# Redesigning a minibinder against a Streptomyces cupin

The target is a cupin type-2 domain-containing protein from an unclassified Streptomyces, possibly just one domain of it.

Target sequence: MRFANGDTYRFAAYWDCLPGGPCRGNHYHLDKTEVMFVISGELRAAYYDLDTGQRFDTVLVAGDLVTVHPRLVHSYMALSPTQVVEVASHAYSPSDTHPYVLL

Starting minibinder sequence: MRIELDLDGKVVRVYGDDGRLVREKRVASRAGPFGALAEEHVEAEEPVREIPVTAERASRRYIRRILRYILALKRLAR

Predicted structure:
């Protein structure tokens, strides 16, 4: 299996979340590329690109497909019941999960 | 709820809403319904939102594959 950048995926996840729950993410990775697909719901998303200094906020909805590159801080908060599936180049790594609060 | 598949460790993990590990199971190296999903290119009609992240609309074919992917992941986690 390969991402568009030639990396092979080694990790996949499904998760759901409800409004009023804790934020997801609030971190970045140095080596991991993620592709996330919103199955259903409305998900507030905040991104901060550590290389360019750009902050970007949006609402992701069903059908949205997002590629999260290394050094892109990402944070999510459900605005309605939301389901997500993602694949990543690497499994969870405590040494490559760097806290950075955006939401 | 969160369900994770680690292909290197050959394991499926299920976490509850509190983040606690609820279930952990070994899987075969070919339990890769995720392989077909991630190896196929992501079909995008055109970028709908720009910088710093690319957000795209998935094709109907890709959506159908994702739904099968979710079902396969849930079966692995049982």
């Amino acid at each position: 299996m390969r991402f568009a950048n030639g990396d092979t995926y080694r990790f996949a996840a499904y998760w759901d979340c409800l409004p009023g729950g804790p934020c997801r993410g609030n971190h970045y990775h140095l080596d991991k590329t993620e592709v996330m697909f919103v199955i259903s719901g409305e998900l507030r998303a905040a991104y901060y690109d550590l290389d360019t200094g750009q902050r970007f906020d949006t609402v992701l909805v069903a059908g949205d497909l997002v590629t999260v590159h290394p050094r892109l801080v990402h944070s999510y908060m459900a605005l309605s019941p939301t389901q997500v599936v993602e694949v990543a180049s690497h499994a969870y790594s405590p040494s490559d999960t760097h806290p950075y609060v955006l939401l | 709820m969160r369900i994770e598949l680690d292909l290197d460790g050959k394991v499926v993990r299920v976490y509850g809403d509190d983040g606690r590990l609820v279930r952990e199971k070994r899987v075969a190296s070919r339990a890769g319904p995720f392989g077909a999903l991630a190896e196929e290119h992501v079909e995008a009609e055109e970028p709908v939102r720009e910088i710093p992240v690319t957000a795209e609309r998935a094709s109907r074919r890709y959506i159908r594959r994702i739904l099968r992917y979710i079902l396969a992941l849930k079966r692995l986690a049982r």

All structures and outcomes described here are a model's predictions, and none has been checked by experiment.

## Trial 1: p.Arg57Lys

Each trial mutates the template, the best design so far, which at first is the starting sequence. Arg57, in the binder's fourth strand, forms a salt bridge with target Asp64, hydrogen-bonds to the backbone of Ala62 and rests against Gly63.

By the model, the mutant is about as likely to bind, so the template stays. Lysine keeps both polar interactions, suggesting that either long, positive side chain can serve. The Gly63 contact disappears, as do the links from binder Arg49 to target Thr58 and Asp64 and from binder Thr54 to target Thr67.

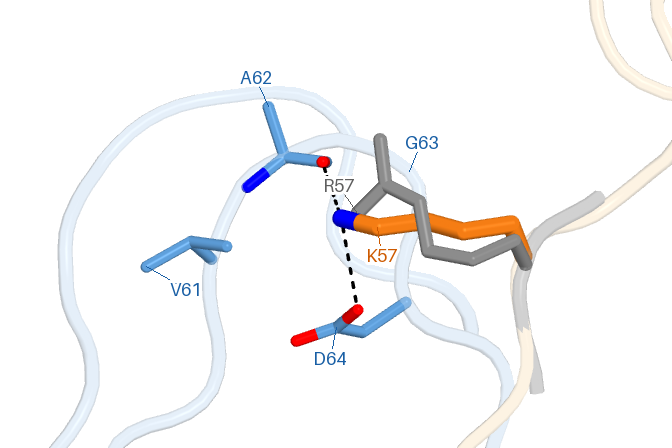
The p.Arg57Lys site beside target Ala62, Gly63 and Asp64, with the old side chain gray, the new one orange and target residues blue. In every panel, a dashed line is a polar contact in that particular model; some don't hold up in repeat predictions, and the text doesn't count them.

## Trial 2: p.Arg49His/p.Glu50Tyr

Both positions lie in a binder loop. Arg49 hydrogen-bonds to target Thr58 and pairs with Asp64, while Glu50 only grazes Phe56.

The predicted likelihood of binding hardly moves, and neither mutation is kept. His49 finds no stable partner, and Tyr50 brushes target Tyr47, Phe56 and Val66. The Arg49 salt bridge may be dispensable, although the two changes could offset each other.

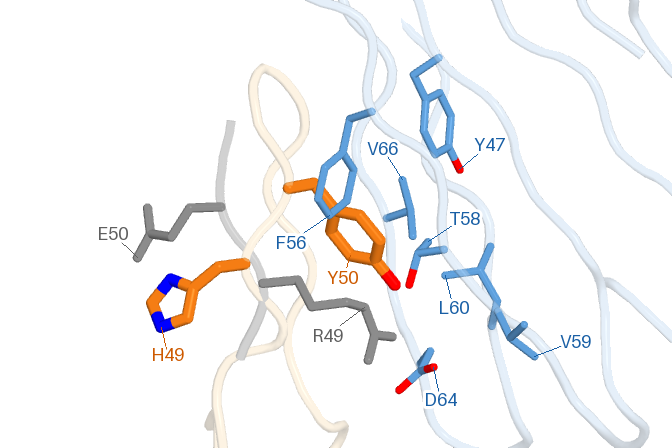
The p.Arg49His/p.Glu50Tyr sites with target Tyr47, Phe56, Thr58, Asp64 and Val66.

## Trial 3: p.Tyr62Leu

Tyr62, in the binder's second helix, lies against target Leu65.

The model finds this mutant more likely to bind, and it becomes the template. Leu62 makes only glancing contact with target Met1 and Leu65, so direct packing does not explain the gain. Binder Glu39 acquires a salt bridge with target Arg2, which hints that the smaller side chain lets neighboring parts settle differently.

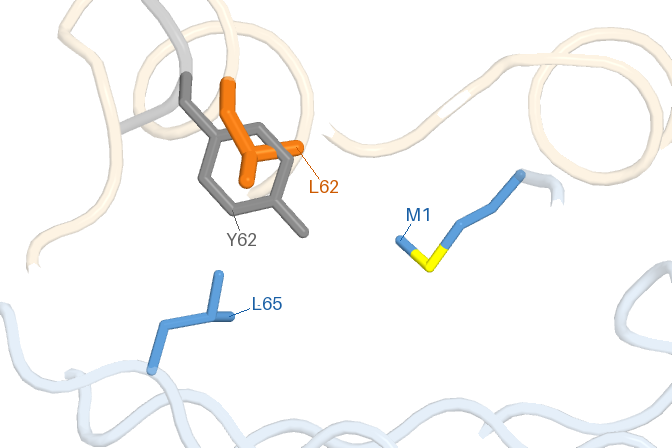
The p.Tyr62Leu site with target Met1 and Leu65.

## Trial 4: p.Val48Ile

Val48, in a binder loop, just reaches target Asp64.

Binding is no more or less likely by the model, and valine stays. Isoleucine touches Asp64 just as lightly; an extra nonpolar carbon probably has little to offer a carboxylate.

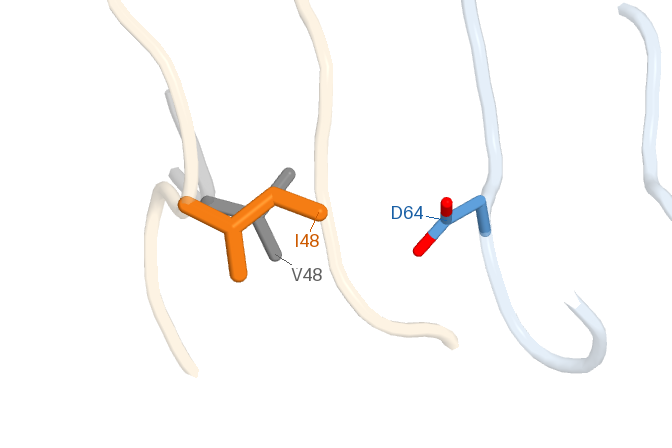
The p.Val48Ile site with target Asp64.

## Trial 5: p.Glu4Gly

Glu4 sits in the binder's first strand and packs against target Phe11. Its neighbors, Ile3 and Leu5, form backbone hydrogen bonds with target Tyr14 and Ala12.

The mutant is less likely to bind, by the model, and is dropped. Gly4 merely skims target Phe11, Ala12 and Ala13, and other contacts shift around the interface. Glycine probably costs twice here: it leaves no side chain to cover the aromatic ring, and its flexibility disfavors an ordered strand.

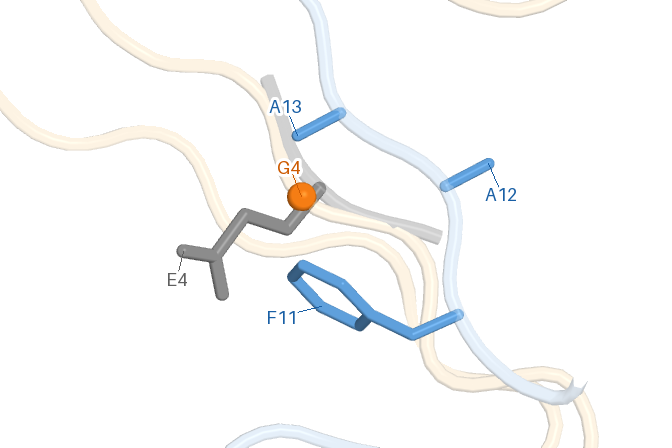
The p.Glu4Gly site with target Phe11, Ala12 and Ala13.

## Trial 6: p.Glu40Asn

Glu40, in a binder loop, forms a backbone hydrogen bond with target Arg2.

The model sees essentially the same chance of binding, leaving the template unchanged. Asn40 has no lasting target contact, and the salt bridge from binder Glu39 to target Arg2 is lost. Binder Phe34 replaces Leu37 against target Tyr9. The links to Arg2 therefore seem to contribute little.

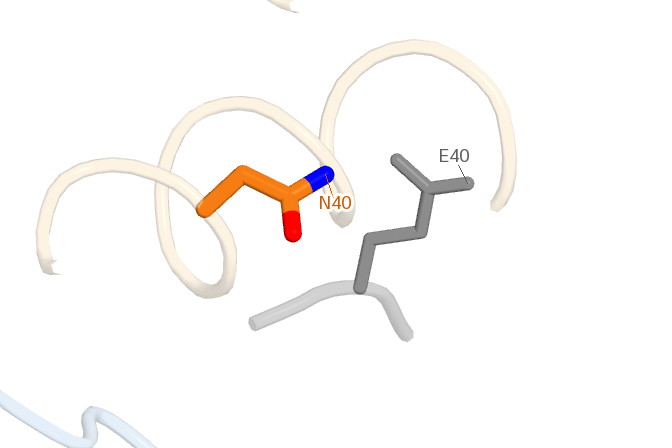
The p.Glu40Asn site, with the old binder superimposed on the new pose and no target residue near enough to draw.

## Trial 7: p.Glu40Leu/p.Glu50Leu

Two binder loop glutamates become hydrophobic. Glu40 has its backbone bond to target Arg2, and Glu50 lightly touches target Phe56.

Together the mutations make binding less likely in the model, and both are discarded. Leu40 settles against target Met1 and Val87, but Leu50 has no consistent partner. Binder Leu37, Glu39 and Arg57 lose contacts with target Tyr9, Arg2 and Gly63, respectively. The new packing may come at the cost of disturbing the loops, though neither mutation can be singled out.

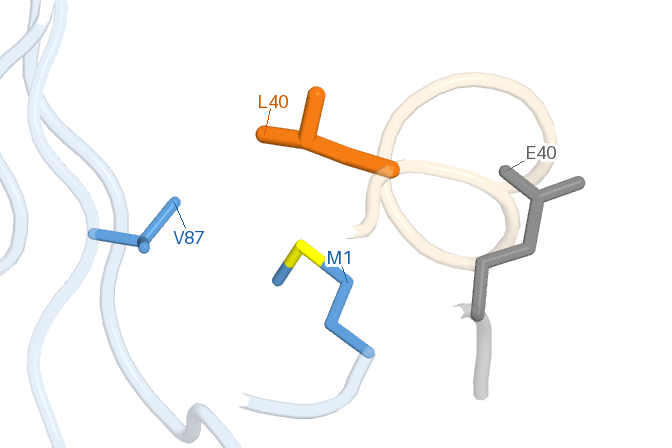
The p.Glu40Leu site with target Met1 and Val87, with the old binder superimposed on the new pose.

## Trial 8: p.Glu56Val/p.Ile70Val

Glu56, in the binder's fourth strand, pairs through its backbone with target Leu65. Ile70, in the second helix, contacts target Ile39 and Val85.

By the model, the double mutant is more likely to bind, and it takes over as the template. Val56 keeps the backbone bond and also packs against Leu65. Val70 retains both partners and adds target Tyr14, while binder Phe34 reaches target Val85. Valine's preference for strands could help at 56, as could a snugger helix fit at 70, but their contributions cannot be separated.

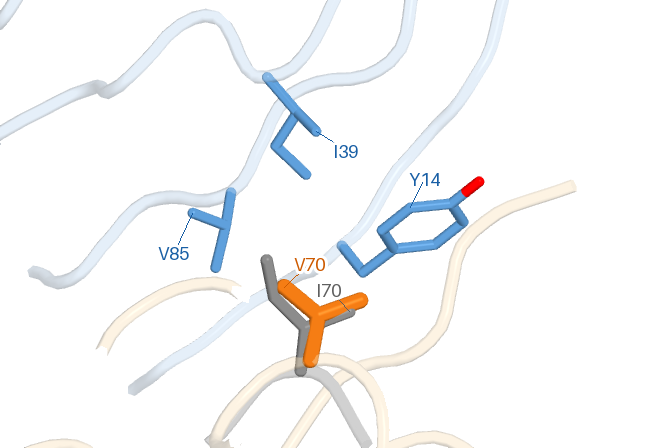
The p.Ile70Val site with target Tyr14, Ile39 and Val85.

## Trial 9: p.Thr54Phe

Thr54, in the loop before the binder's fourth strand, makes a backbone hydrogen bond with target Thr67.

The predicted likelihood of binding rises, and Phe54 is carried forward. The backbone bond persists, but no firm side-chain contact appears in this structure, so the contacts leave the improvement unexplained.

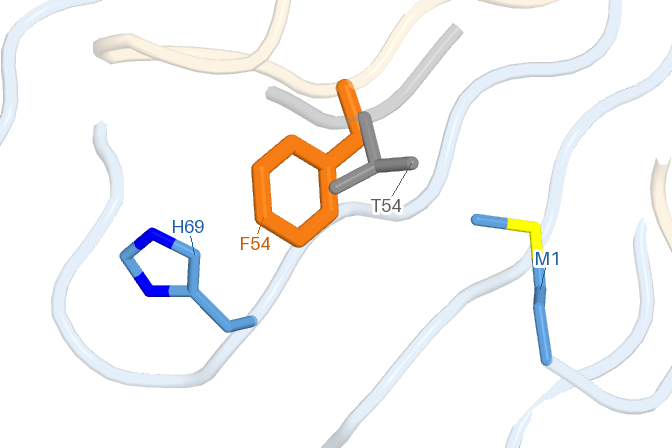
The p.Thr54Phe site with target Met1 and His69.

## Trial 10: p.Val56Arg/p.Tyr69Phe

Binder Val56 meets target Leu65 through both backbone and side chain. Tyr69, in the binder's second helix, has no stable target contact.

This pair is more likely to bind, according to the model, and both mutations enter the template. Arg56 keeps only the backbone bond, whereas Phe69 packs against target Ala12 and Val85. Binder Phe34, Arg49 and Pro52 also gain contacts with target Tyr9, the Val59 backbone and Thr58, respectively. Removing the hydroxyl plausibly lets the ring enter a nonpolar patch, but Arg56 may share the credit.

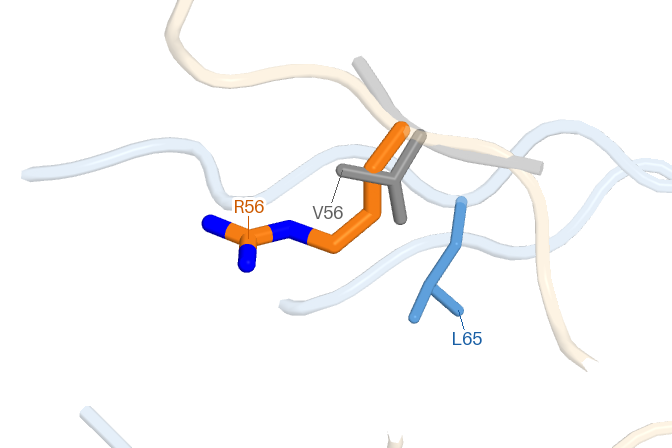
The p.Val56Arg site with target Leu65.

## Trial 11: p.Ala55Val

Ala55, in the binder's fourth strand, makes faint contact with target Leu65 and Val66.

The model rates binding about equally likely, and alanine is retained. Val55 does pack against target Leu60 and Val66. There appears to be room for a larger side chain, but filling it brings no clear benefit.

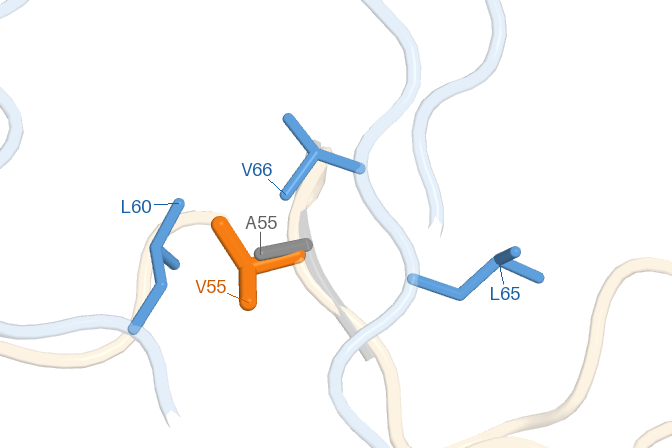
The p.Ala55Val site with target Leu60, Leu65 and Val66.

## Trial 12: p.Phe54Tyr/p.Arg56Gln

In the current template, binder Phe54 nestles among target Tyr47, Phe56, Val66 and Leu72. The backbones of Phe54 and Arg56 bond to target Thr67 and Leu65, respectively.

The resulting design is less likely to bind, by the model, and is set aside. Both backbone bonds survive, but Tyr54 packs only against Leu72, and binder Phe34 and Pro52 lose target Tyr9 and Thr58. A hydroxyl may fit poorly in this largely hydrophobic cluster, although an effect of Gln56 cannot be excluded.

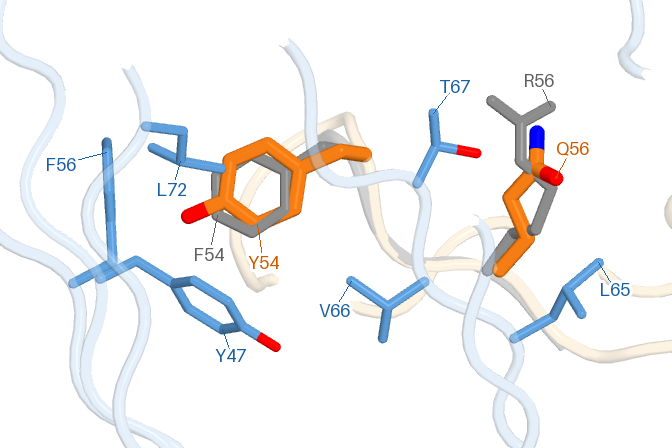
The p.Phe54Tyr/p.Arg56Gln sites with target Tyr47, Phe56, Leu65, Val66, Thr67 and Leu72.

## Trial 13: p.Glu50Asp

Binder Glu50 now makes only marginal contact with target Thr58.

Shortening it leaves the modelled chance of binding much the same, so glutamate stays. Asp50 makes no regular target contact, consistent with a position on the fringe of the interface.

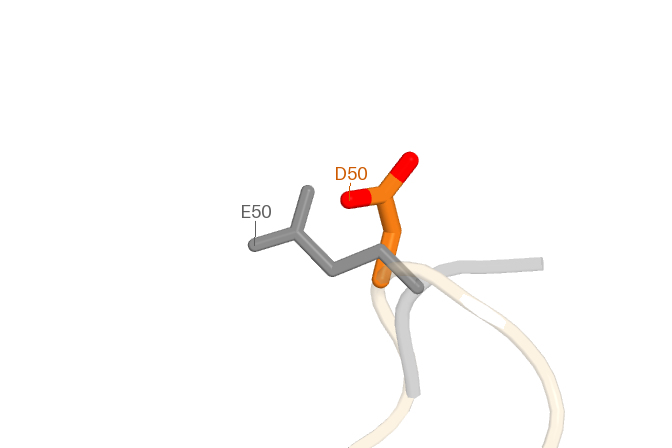
The p.Glu50Asp site, with no target residue near enough to draw.

## Trial 14: p.Phe69Leu

Phe69 extends from the binder's second helix onto target Ala12 and Val85.

With leucine, the model judges binding less likely, and the template keeps Phe69. Leu69 holds Val85 but loses Ala12, which binder Leu73 now contacts. Since tyrosine made no stable contact here, the site seems to suit a side chain that is both large and fully nonpolar.

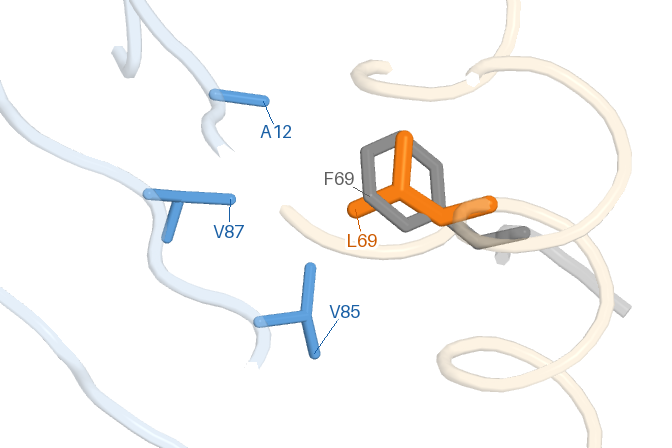
The p.Phe69Leu site with target Ala12, Val85 and Val87.

## Trial 15: p.Leu73Tyr

Leu73, one helical turn further along the binder, lightly touches target Ala13 and Tyr14.

The mutant is far less likely to bind, by the model, and is rejected. Tyr73 finds no stable target partner. Contacts also shift at a distance: binder Phe34, Arg49 and Pro52 lose theirs with target Tyr9, Val59 and Thr58, while binder Ile51 and Ile66 gain target Phe56 and Val85. The bulky ring may disturb the seating of the helix, though the contacts do not establish why the loss is so large.

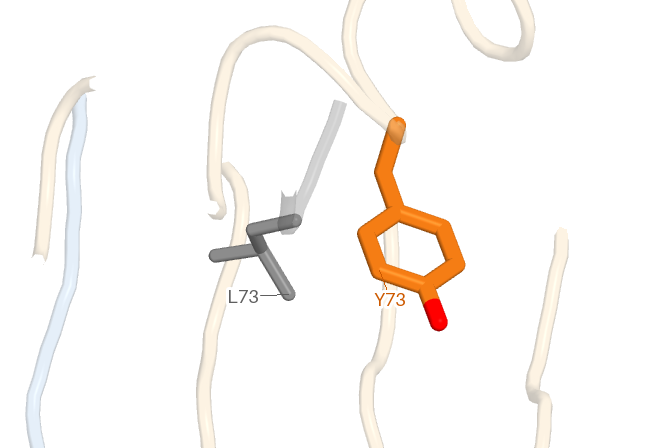
The p.Leu73Tyr site, with the old binder superimposed on the new pose and no target residue near enough to draw.

## Trial 16: p.Glu50Ser

This mutation removes the charge from binder Glu50, at the edge of target Thr58.

The model registers no real change in the likelihood of binding, and the template stands. Ser50 grazes the same residue. Taken with the aspartate result, this suggests that neither length nor charge is critical here.

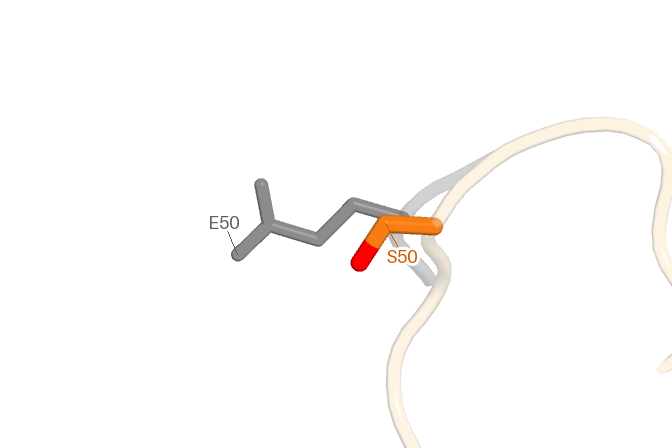
The p.Glu50Ser site, with no target residue near enough to draw.

## Trial 17: p.Glu40Gln

In this template, binder Glu40 only brushes target Met1 and Arg2.

Binding remains about as likely by the model, and the mutation is not adopted. Gln40 instead skims target Val35 and Leu65. As with asparagine, a neutral amide is tolerated, probably because this loop position holds the target only loosely.

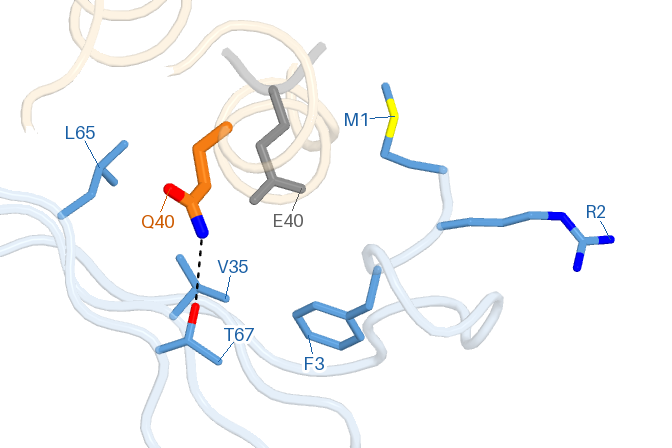
The p.Glu40Gln site with target Met1, Arg2, Val35 and Leu65.

## The final design and what the target favors

The best design comes from trial 10 and carries p.Thr54Phe/p.Glu56Arg/p.Tyr62Leu/p.Tyr69Phe/p.Ile70Val. By the model, it is far more likely to bind than the starting design, and its interface is predicted with confidence.

Final sequence: MRIELDLDGKVVRVYGDDGRLVREKRVASRAGPFGALAEEHVEAEEPVREIPVFARRASRRLIRRILRFVLALKRLAR

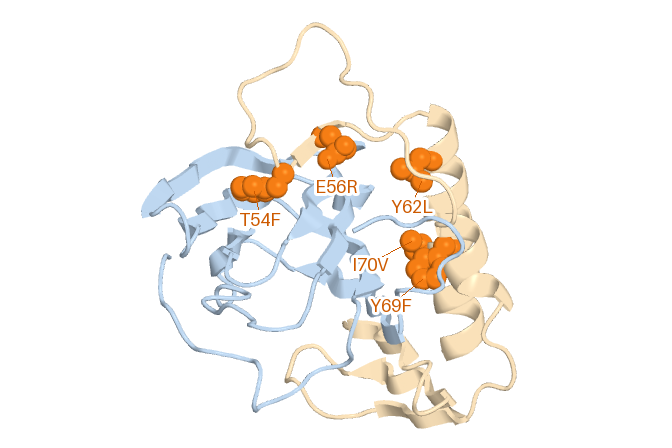
The final complex, with the target pale blue, the binder pale orange and side chains that differ from the start as orange spheres.

The predictions favor a binder that pairs its backbone with two target strands. Binder residues 1, 3, 5 and 7 bond to target Asp16, Tyr14, Ala12 and Arg10, and binder residues 54, 56 and 58 to target Thr67, Leu65 and Gly63. Position 4 needs a side chain to cover target Phe11. Salt bridges from binder Arg2, Asp8 and Arg57 to target Glu86, Arg10 and Asp64 accompany this pairing, though only position 57 was varied, and it also accepts lysine.

The favored packing is hydrophobic. Binder Phe54 sits among target Tyr47, Phe56, Val66 and Leu72. From the second helix, Ile63 and Ile66 cover target Phe37, Phe69 covers Ala12 and Val85, and Val70 meets Tyr14, Ile39 and Val85. Leucine is preferred to tyrosine at binder positions 62 and 73, while loop positions 40 and 50 accept several polar residues.

The predictions argue most strongly against tyrosine at binder position 73, and also against glycine at 4, leucine at 69, and the combinations p.Glu40Leu/p.Glu50Leu and p.Phe54Tyr/p.Arg56Gln.